Design review of a minibinder against a bacterial RES domain-containing protein

Target sequence: MRTVWRITTARFAETAFSGEGARLYGGRWNPKGWEVVYTAESQSLALLELMVQDDPLRAHYVLIPAELPSDLRQMHIDTEQLPDNWRTIGARGALQAIGLQWLKNAQTAVLSLPSAVVPAERNYLFNPRHPDFTRITIGKPRSLQTDTRLLRNLA

Starting binder sequence: SEIEETIDQIFKVMGFSPDEKAVKEFKKWLKENPNAPTEEVMIKLEEAIAENRPPPEPGSAPMRKLKRLLRKLERLLKKAEEAASN

A model of the two together, with the target as the first chain:
């Protein structure tokens, strides 16, 4: 059993695992038009990823756990399998192609990758259209009161 | 105006159509509140967005563009606010 974590706004907590945000906007690992759920291996990583790269909207955020059974199949991509410049904007198309290949092959509901913020730690991406997605248990959202000084200082 | 154009760009980045209720309601509120302080305008805009769209994923290109546009809008509003005070 592994617990992973997703931050979103309270307004969208009930659909936080639909992949709609990634479908609307794209993400680091998916082009627009593809449903993907982004999670982090820990609460602190999820928060750090929000704080470091973005000046989030003035909104009420929630933190939501997801439980992965230990026997759930995952695809793993390690840093050695990525372009040398994978953490830069210039590589974004290549990363999106990697994620798209995983989505099209549809072999696993979960893709594990290094975090661009803390590469020794991992993000877990979910394909909500994969049959094994239903084996993931979505927990209760909890309010995340974020110190606005921390969010502003990272911008 | 540059303020109006920047507001349109912000809604566009977040995938709103110009005809969407949230867009029209925000623009109506802005017209009805010409003396609103910059901070209040920014809060109202961000609330309109957050109530109607999930946030972009952290580190995504749309999130960076949204960040730049919000900072640009705040600067433009503060400049207009200062001109009106003097």
């Amino acid at each position: 059993m592994r617990t992973v974590w997703r931050i979103t706004t309270a307004r969208f907590a009930e659909t936080a695992f639909s992949g709609e945000g990634a479908r609307l906007y794209g993400g680091r690992w998916n082009p627009k038009g593809w449903e993907v759920v982004y999670t982090a291996e820990s609460q602190s990583l999820a928060l750090l990823e929000l704080m470091v790269q973005d000046d989030p909207l003035r909104a009420h955020y929630v933190l939501i756990p997801a439980e992965l059974p230990s026997d759930l199949r995952q695809m793993h991509i390690d840093t050695e399998q990525l372009p040398d410049n994978w953490r830069t904007i210039g590589a974004r198309g290549a990363l999106q192609a990697i994620g798209l290949q995983w989505l099209k092959n549809a072999q696993t509901a979960v893709l594990s990758l290094p975090s661009a913020v803390v590469p020794a730690e991992r993000n877990y991406l979910f394909n909500p259209r994969h049959p094994d997605f239903t084996r993931i248990t979505i927990g209760k959202p909890r309010s995340l009161q974020t110190d606005t000084r921390l969010l502003r200082n990272l911008a | 105006s540059e303020i109006e154009e920047t507001i349109d760009q912000i809604f566009k980045v977040m995938g709103f159509s110009p005809d969407e209720k949230a867009v029209k309601e925000f623009k109506k509120w802005l017209k009805e509140n010409p003396n609103a302080p910059t901070e209040e305008v920014m809060i109202k805009l961000e609330e309109a967005i957050a109530e109607n769209r999930p946030p972009p994923e952290p580190g995504s290109a749309p999130m960076r563009k949204l960040k730049r546009l919000l900072r640009k809008l705040e600067r433009l509003l503060k400049k207009a606010e200062e001109a009106a005070s003097n």

All structures and binding outcomes here were computed, and none was measured in an experiment.

The first trial combined two binder swaps, Glu57Gln and Ser60Glu, and the model predicted impaired binding. Gln57 still lay against the target's Tyr38 but gave up the salt bridge to its Arg6. Glu60 gained a salt bridge to target Arg92 and a hydrogen bond to the backbone of Arg28. These gains apparently did not make up for the losses, which included binder Met14's packing on target Tyr25. The starting design stayed.

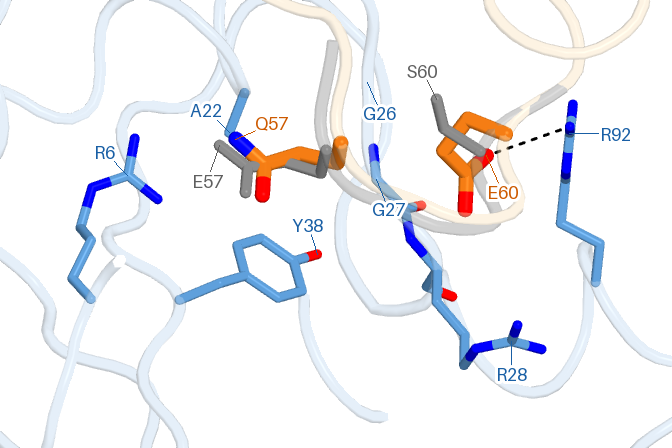
Glu57Gln and Ser60Glu near target Arg6, Arg28, Tyr38 and Arg92, with old side chains in gray, new ones in orange and target residues in blue. The close-ups each come from a single predicted structure, whose polar contacts are dashed; some don't hold up in repeat predictions, and the text doesn't count them.

What Glu51Gln with Arg64Gln did to predicted binding was essentially nothing, and neither was kept. Gln51 lost the salt bridge to target Arg11 but held the backbone hydrogen bond. Gln64 removed a positive charge near target Arg92 while loosening the packing on Ile89. Either these effects were small or they cancelled.

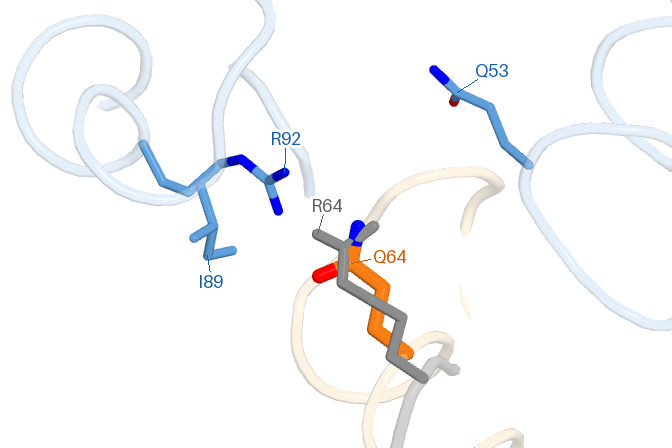
Arg64Gln beside target Gln53, Ile89 and Arg92.

Pro62Val was set against the starting design, and its predicted binding was superior. Both residues, in the binder's fourth helix, packed on target Tyr25. Valine may have suited the aromatic ring better or let the preceding loop settle, since binder Pro54 now reached target Glu20 and binder Glu57 reached Ala22. This variant became the best design so far.

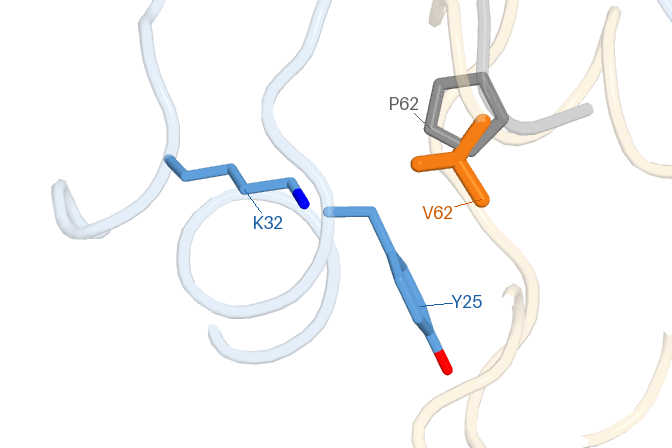
Pro62Val with target Tyr25 and Lys32.

Pro54Ala with Glu57Arg was expected to weaken binding greatly, and both were dropped. The model could not place this variant reliably, so its contacts were unknown. In the binder's loop, Pro54 had rested on target Phe12, Glu20 and Leu24, and Glu57 had paired with Arg6. Trimming one and reversing the charge of the other plausibly disturbed both footholds.

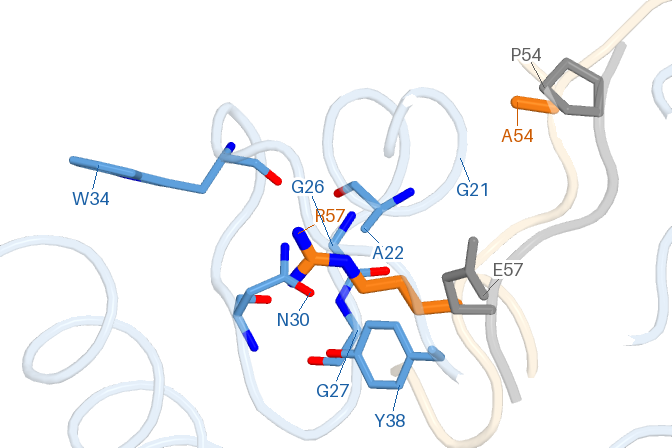
Pro54Ala and Glu57Arg laid onto the earlier design's pose, near target Gly21, Ala22, Trp34 and Tyr38.

For Met63Arg, the model returned about the same binding as the best design so far. Arginine retained methionine's packing on target Asp54 and added hydrogen bonds to the backbones of Leu50 and Asp54. Their benefit may have been offset by the cost of drawing a charged group out of water. Met63 stayed.

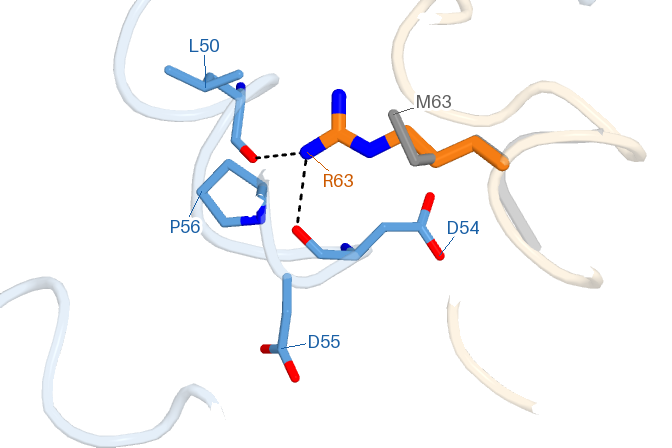
Met63Arg among target Leu50, Asp54, Asp55 and Pro56.

The effect of Pro54Ala with Arg71His was to reduce predicted binding, and the pair was rejected. Ala54 kept the contact with target Phe12 but lost Glu20, Leu24 and the backbone hydrogen bond to Tyr25. His71, in the fourth helix, gained a hydrogen bond to target Asp55. Losing the proline ring, which both covers surface and stiffens a loop, was the likelier cause, though it was not tested alone.

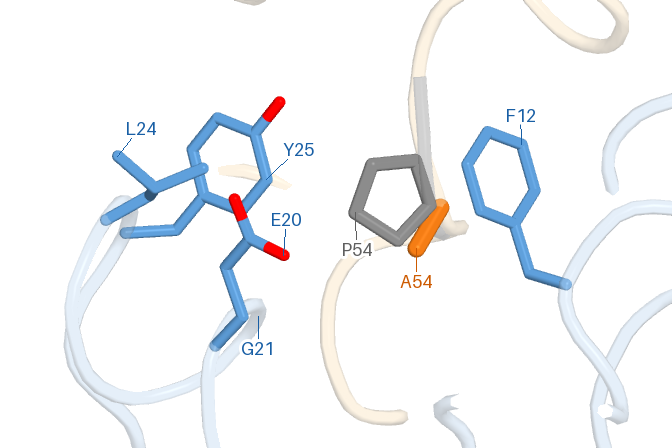
Pro54Ala facing target Phe12, Glu20, Leu24 and Tyr25.

Compared with the best design so far, Glu51Lys with Ser60Tyr had inferior predicted binding and was set aside. Lys51 lay against the like-charged target Arg11, without the former salt bridge or backbone hydrogen bond. Where serine had only brushed the target, Tyr60 spread across Tyr25, Gly26, Gly27 and Arg92 and hydrogen-bonded to Gln96. However, binder Gly59 lost its backbone bond to target Arg92, suggesting that the large ring displaced the loop.

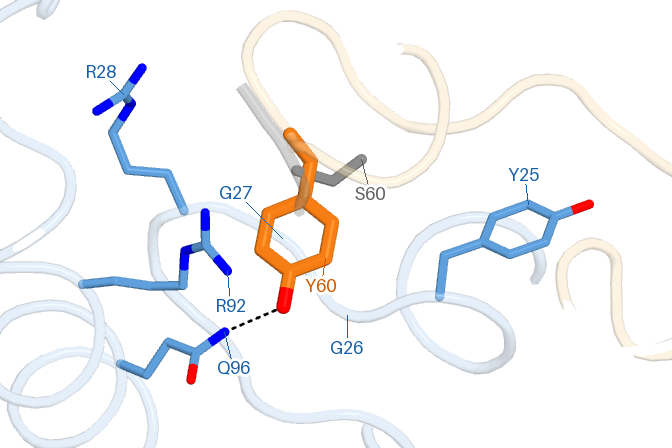
Ser60Tyr near target Tyr25, Gly26, Gly27, Arg92 and Gln96.

The forecast for Arg53Glu with Val62Ile was much weaker binding, and neither swap was retained. No dependable bound structure emerged. Binder Arg53 had only grazed target Phe12 and Tyr25, while Val62 had packed on Tyr25. Glutamate might have been repelled by target Glu20, or isoleucine might have crowded the tyrosine, but the contacts could not settle this.

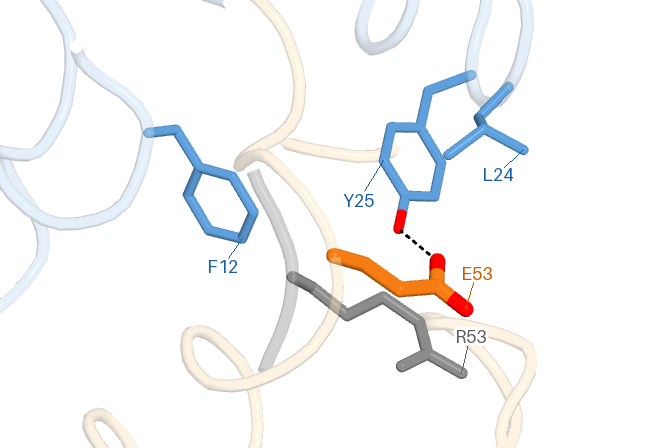
Arg53Glu near target Phe12, Leu24 and Tyr25.

The model gave Glu57Arg with Met63Tyr severely impaired binding, so this pair was also discarded. Arg57 found a salt bridge to target Glu49 but put a positive charge beside Arg6. Tyr63 traded packing on target Asp54 for packing on Gln53 and a hydrogen bond to the Asp55 backbone. Both variants carrying Arg57 had now fared very poorly, which pointed to the clash with Arg6 without proving it.

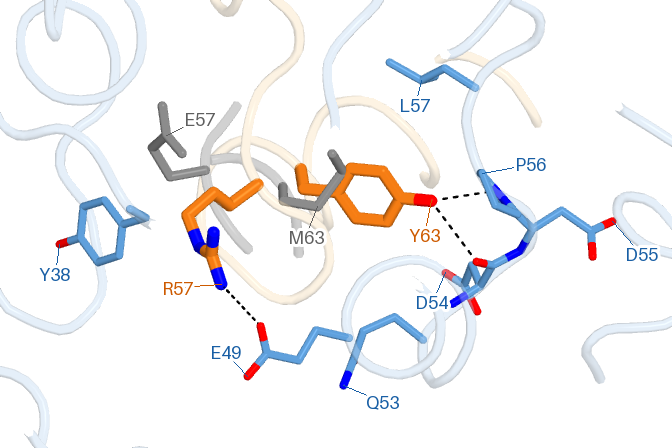
Glu57Arg and Met63Tyr with target Tyr38, Glu49, Gln53, Asp54 and Asp55.

Together, Leu66Val and Lys67Tyr did little to predicted binding and were not kept. The shorter Val66 no longer reached target Leu57. Tyr67 gave up lysine's salt bridge to target Asp55 but packed on Gln53, Pro56 and Leu57 and hydrogen-bonded to the Leu57 backbone. The aromatic ring may have made up for what was lost along this face of the fourth helix.

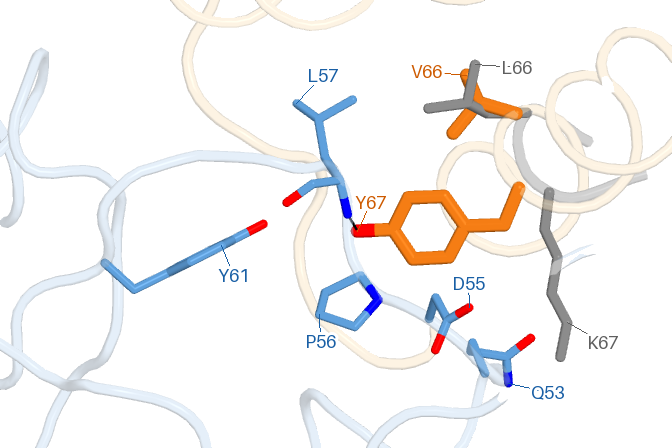
Leu66Val and Lys67Tyr near target Gln53, Asp55, Pro56 and Leu57.

Against the best design so far, Ile43Thr with Ala61Val came out superior in predicted binding, and both swaps were carried forward. Thr43, in the third helix, touched target Arg58 more lightly than isoleucine had. Val61, in the fourth, only skimmed target Ile89 and Arg92. Such faint contacts did not explain the gain, although binder Pro54 and Pro58 now packed on target Gly21 and Leu50, respectively, hinting at a better-seated loop.

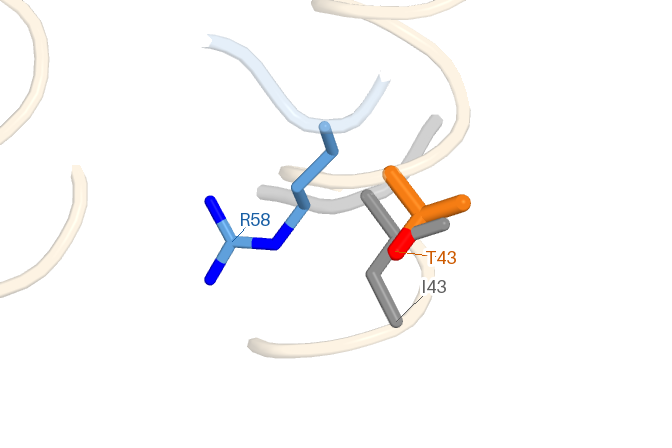
Ile43Thr beside target Arg58.

Ser60Arg with Leu70Gln was predicted to weaken binding sharply and was dropped. Arg60 brought a positive charge toward target Arg28 and Arg92 while hardly touching either. Gln70 lost leucine's slight contact with target Leu57, and binder Glu39 lost a salt bridge to target Arg58. Bulk and charge at position 60 were plausible causes, but replacing a leucine with a polar residue could also have unsettled the fourth helix.

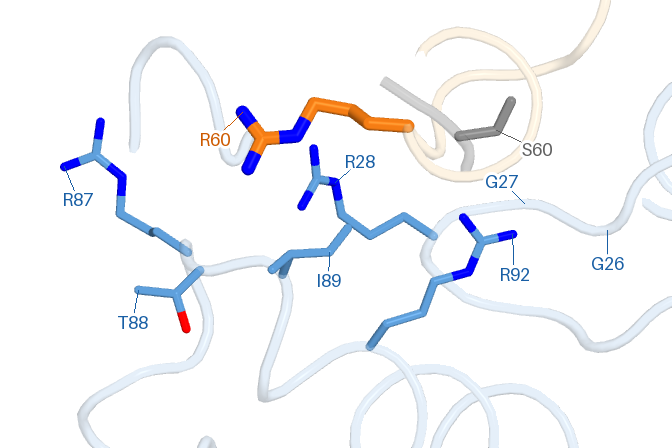
Ser60Arg near target Gly26, Gly27, Arg28 and Arg92.

Model output for Pro55Gln with Glu57Pro showed improved binding, making this the best design so far. Gln55 replaced packing on target Thr9 with light touches over a wider area, including Thr8, Leu50 and Tyr61. Pro57 kept the contact with target Tyr38 and nestled against Gly21, Ala22, Gly26 and Gly27. A compact, rigid ring probably suited this patch, where small residues leave the backbone exposed. The salt bridge to target Arg6 was gone, as was binder Glu51's to Arg11, so neither appeared essential. The two swaps shared the credit.

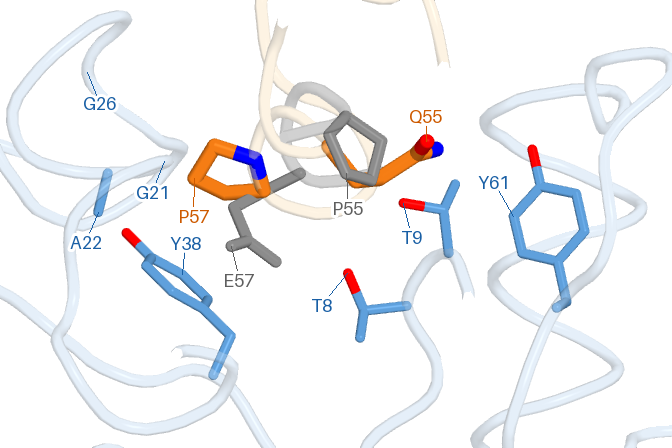
Pro55Gln and Glu57Pro among target Thr9, Gly21, Ala22, Gly26, Tyr38 and Tyr61.

Lys44Arg with Lys78Arg made essentially no difference to computed binding, and the lysines stayed. Neither helical position held a lasting contact with the target before or after, and both swaps preserved the charge.

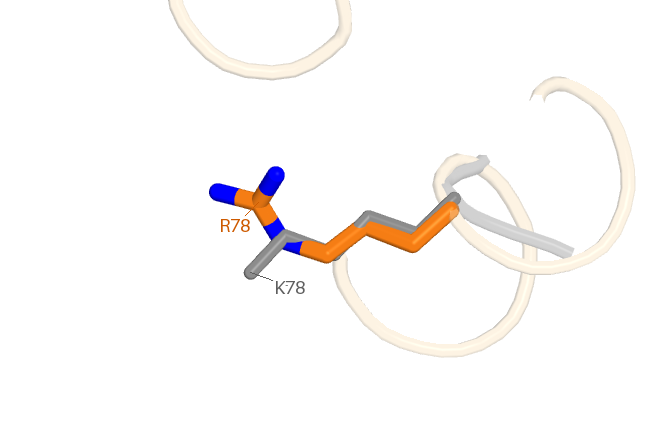
Lys78Arg, with no target residue close enough to be drawn.

When Gly59Ser with Glu74Gln was compared with the best design so far, its modelled binding was inferior, and it was rejected. Ser59 preserved glycine's backbone hydrogen bonds to target Asp54 and Arg92 and added a bond to Gln53. Gln74 lost the fourth helix's salt bridge to target Arg58. That loss could have accounted for the result, as could strain from adding a side chain where the loop had used a glycine.

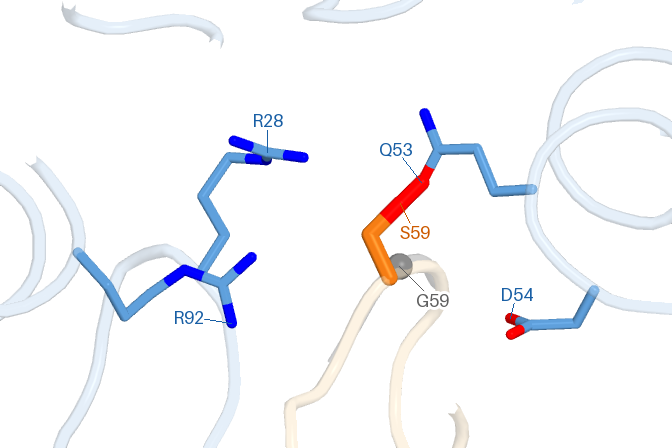
Gly59Ser with target Arg28, Gln53, Asp54 and Arg92.

Arg71Glu was expected to leave binding about unchanged and was not adopted. It turned a salt bridge with target Asp55 into a meeting of like charges, and binder Lys67 lost contacts with target Asp54 and Asp55. Tolerance of a full charge reversal suggested that this pairing contributed little, perhaps because water screened it.

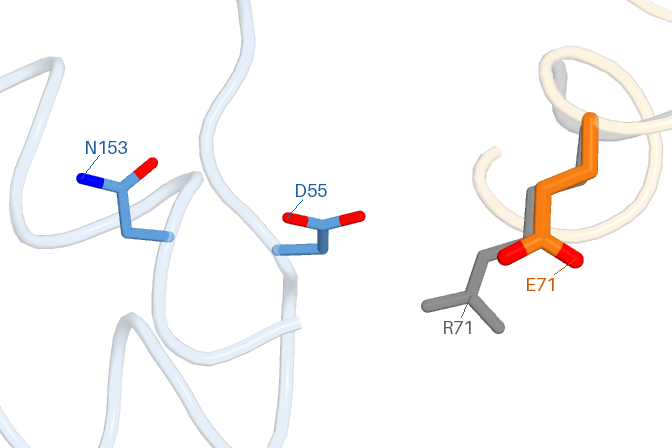
Arg71Glu near target Asp55 and Asn153.

For Ser60Asn with Arg64Ile, the model reported impaired binding, and neither was kept. Asn60 made hydrogen bonds to the backbones of target Tyr25 and Gly26, which serine had not. Ile64, though hydrophobic, lost the packing that arginine's long side chain had made on target Ile89. Every larger residue tried at position 60 had appeared in a poorer variant, though always alongside another swap.

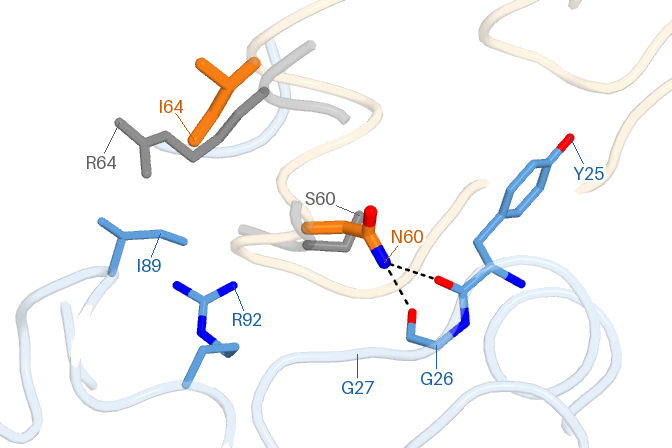
Ser60Asn and Arg64Ile with target Tyr25, Gly26, Ile89 and Arg92.

The best design overall carried Ile43Thr, Pro55Gln, Glu57Pro, Ala61Val and Pro62Val. Its predicted binding was far better than that of the starting design, and its interface was modelled with confidence.

Final binder sequence: SEIEETIDQIFKVMGFSPDEKAVKEFKKWLKENPNAPTEEVMTKLEEAIAENRPQPPPGSVVMRKLKRLLRKLERLLKKAEEAASN

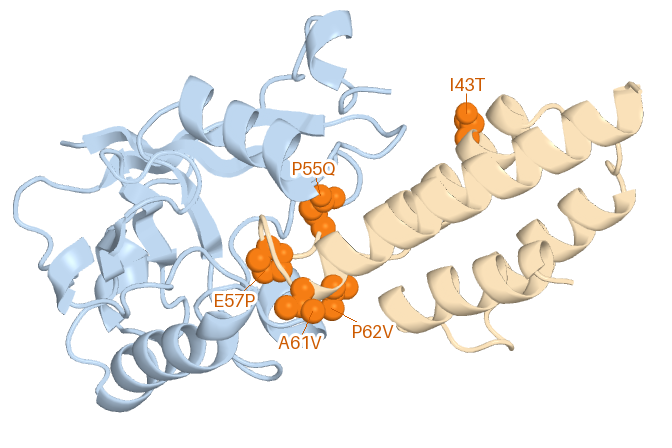
The whole final complex, with the target in pale blue, the binder in pale orange and side chains that differ from the start as orange spheres.

For this target, the predictions favored a compact, proline-rich binder loop fitted closely to the surface. Binder Pro54 covered target Phe12, Glu20, Gly21 and Leu24, and Pro57, introduced with Gln55, lay on the glycine-rich patch and Tyr38, which Pro58 also touched. Target Tyr25 was met by nonpolar side chains at binder positions 14, 56 and 62, with valine at 62 the only improvement shown by a single swap. Small residues were favored at the end of the loop, where Gly59 bonded through its backbone to target Asp54 and Arg92 and Ser60 stayed unobtrusive.

On the helices, the favored design offered acidic Glu46 and Glu74 to target Arg58, the backbone of Glu51 to target Arg11, and a long side chain at 64 to target Ile89. Binder positions 63, 66, 67 and 71 tolerated some change. On the evidence of paired swaps, the predictions argued against arginine at 57, lysine at 51, alanine at 54, larger residues at 60, and the combination of Glu53 with Ile62. Added hydrogen bonds and salt bridges often brought no predicted gain, and the close fit of the loop appeared to matter more.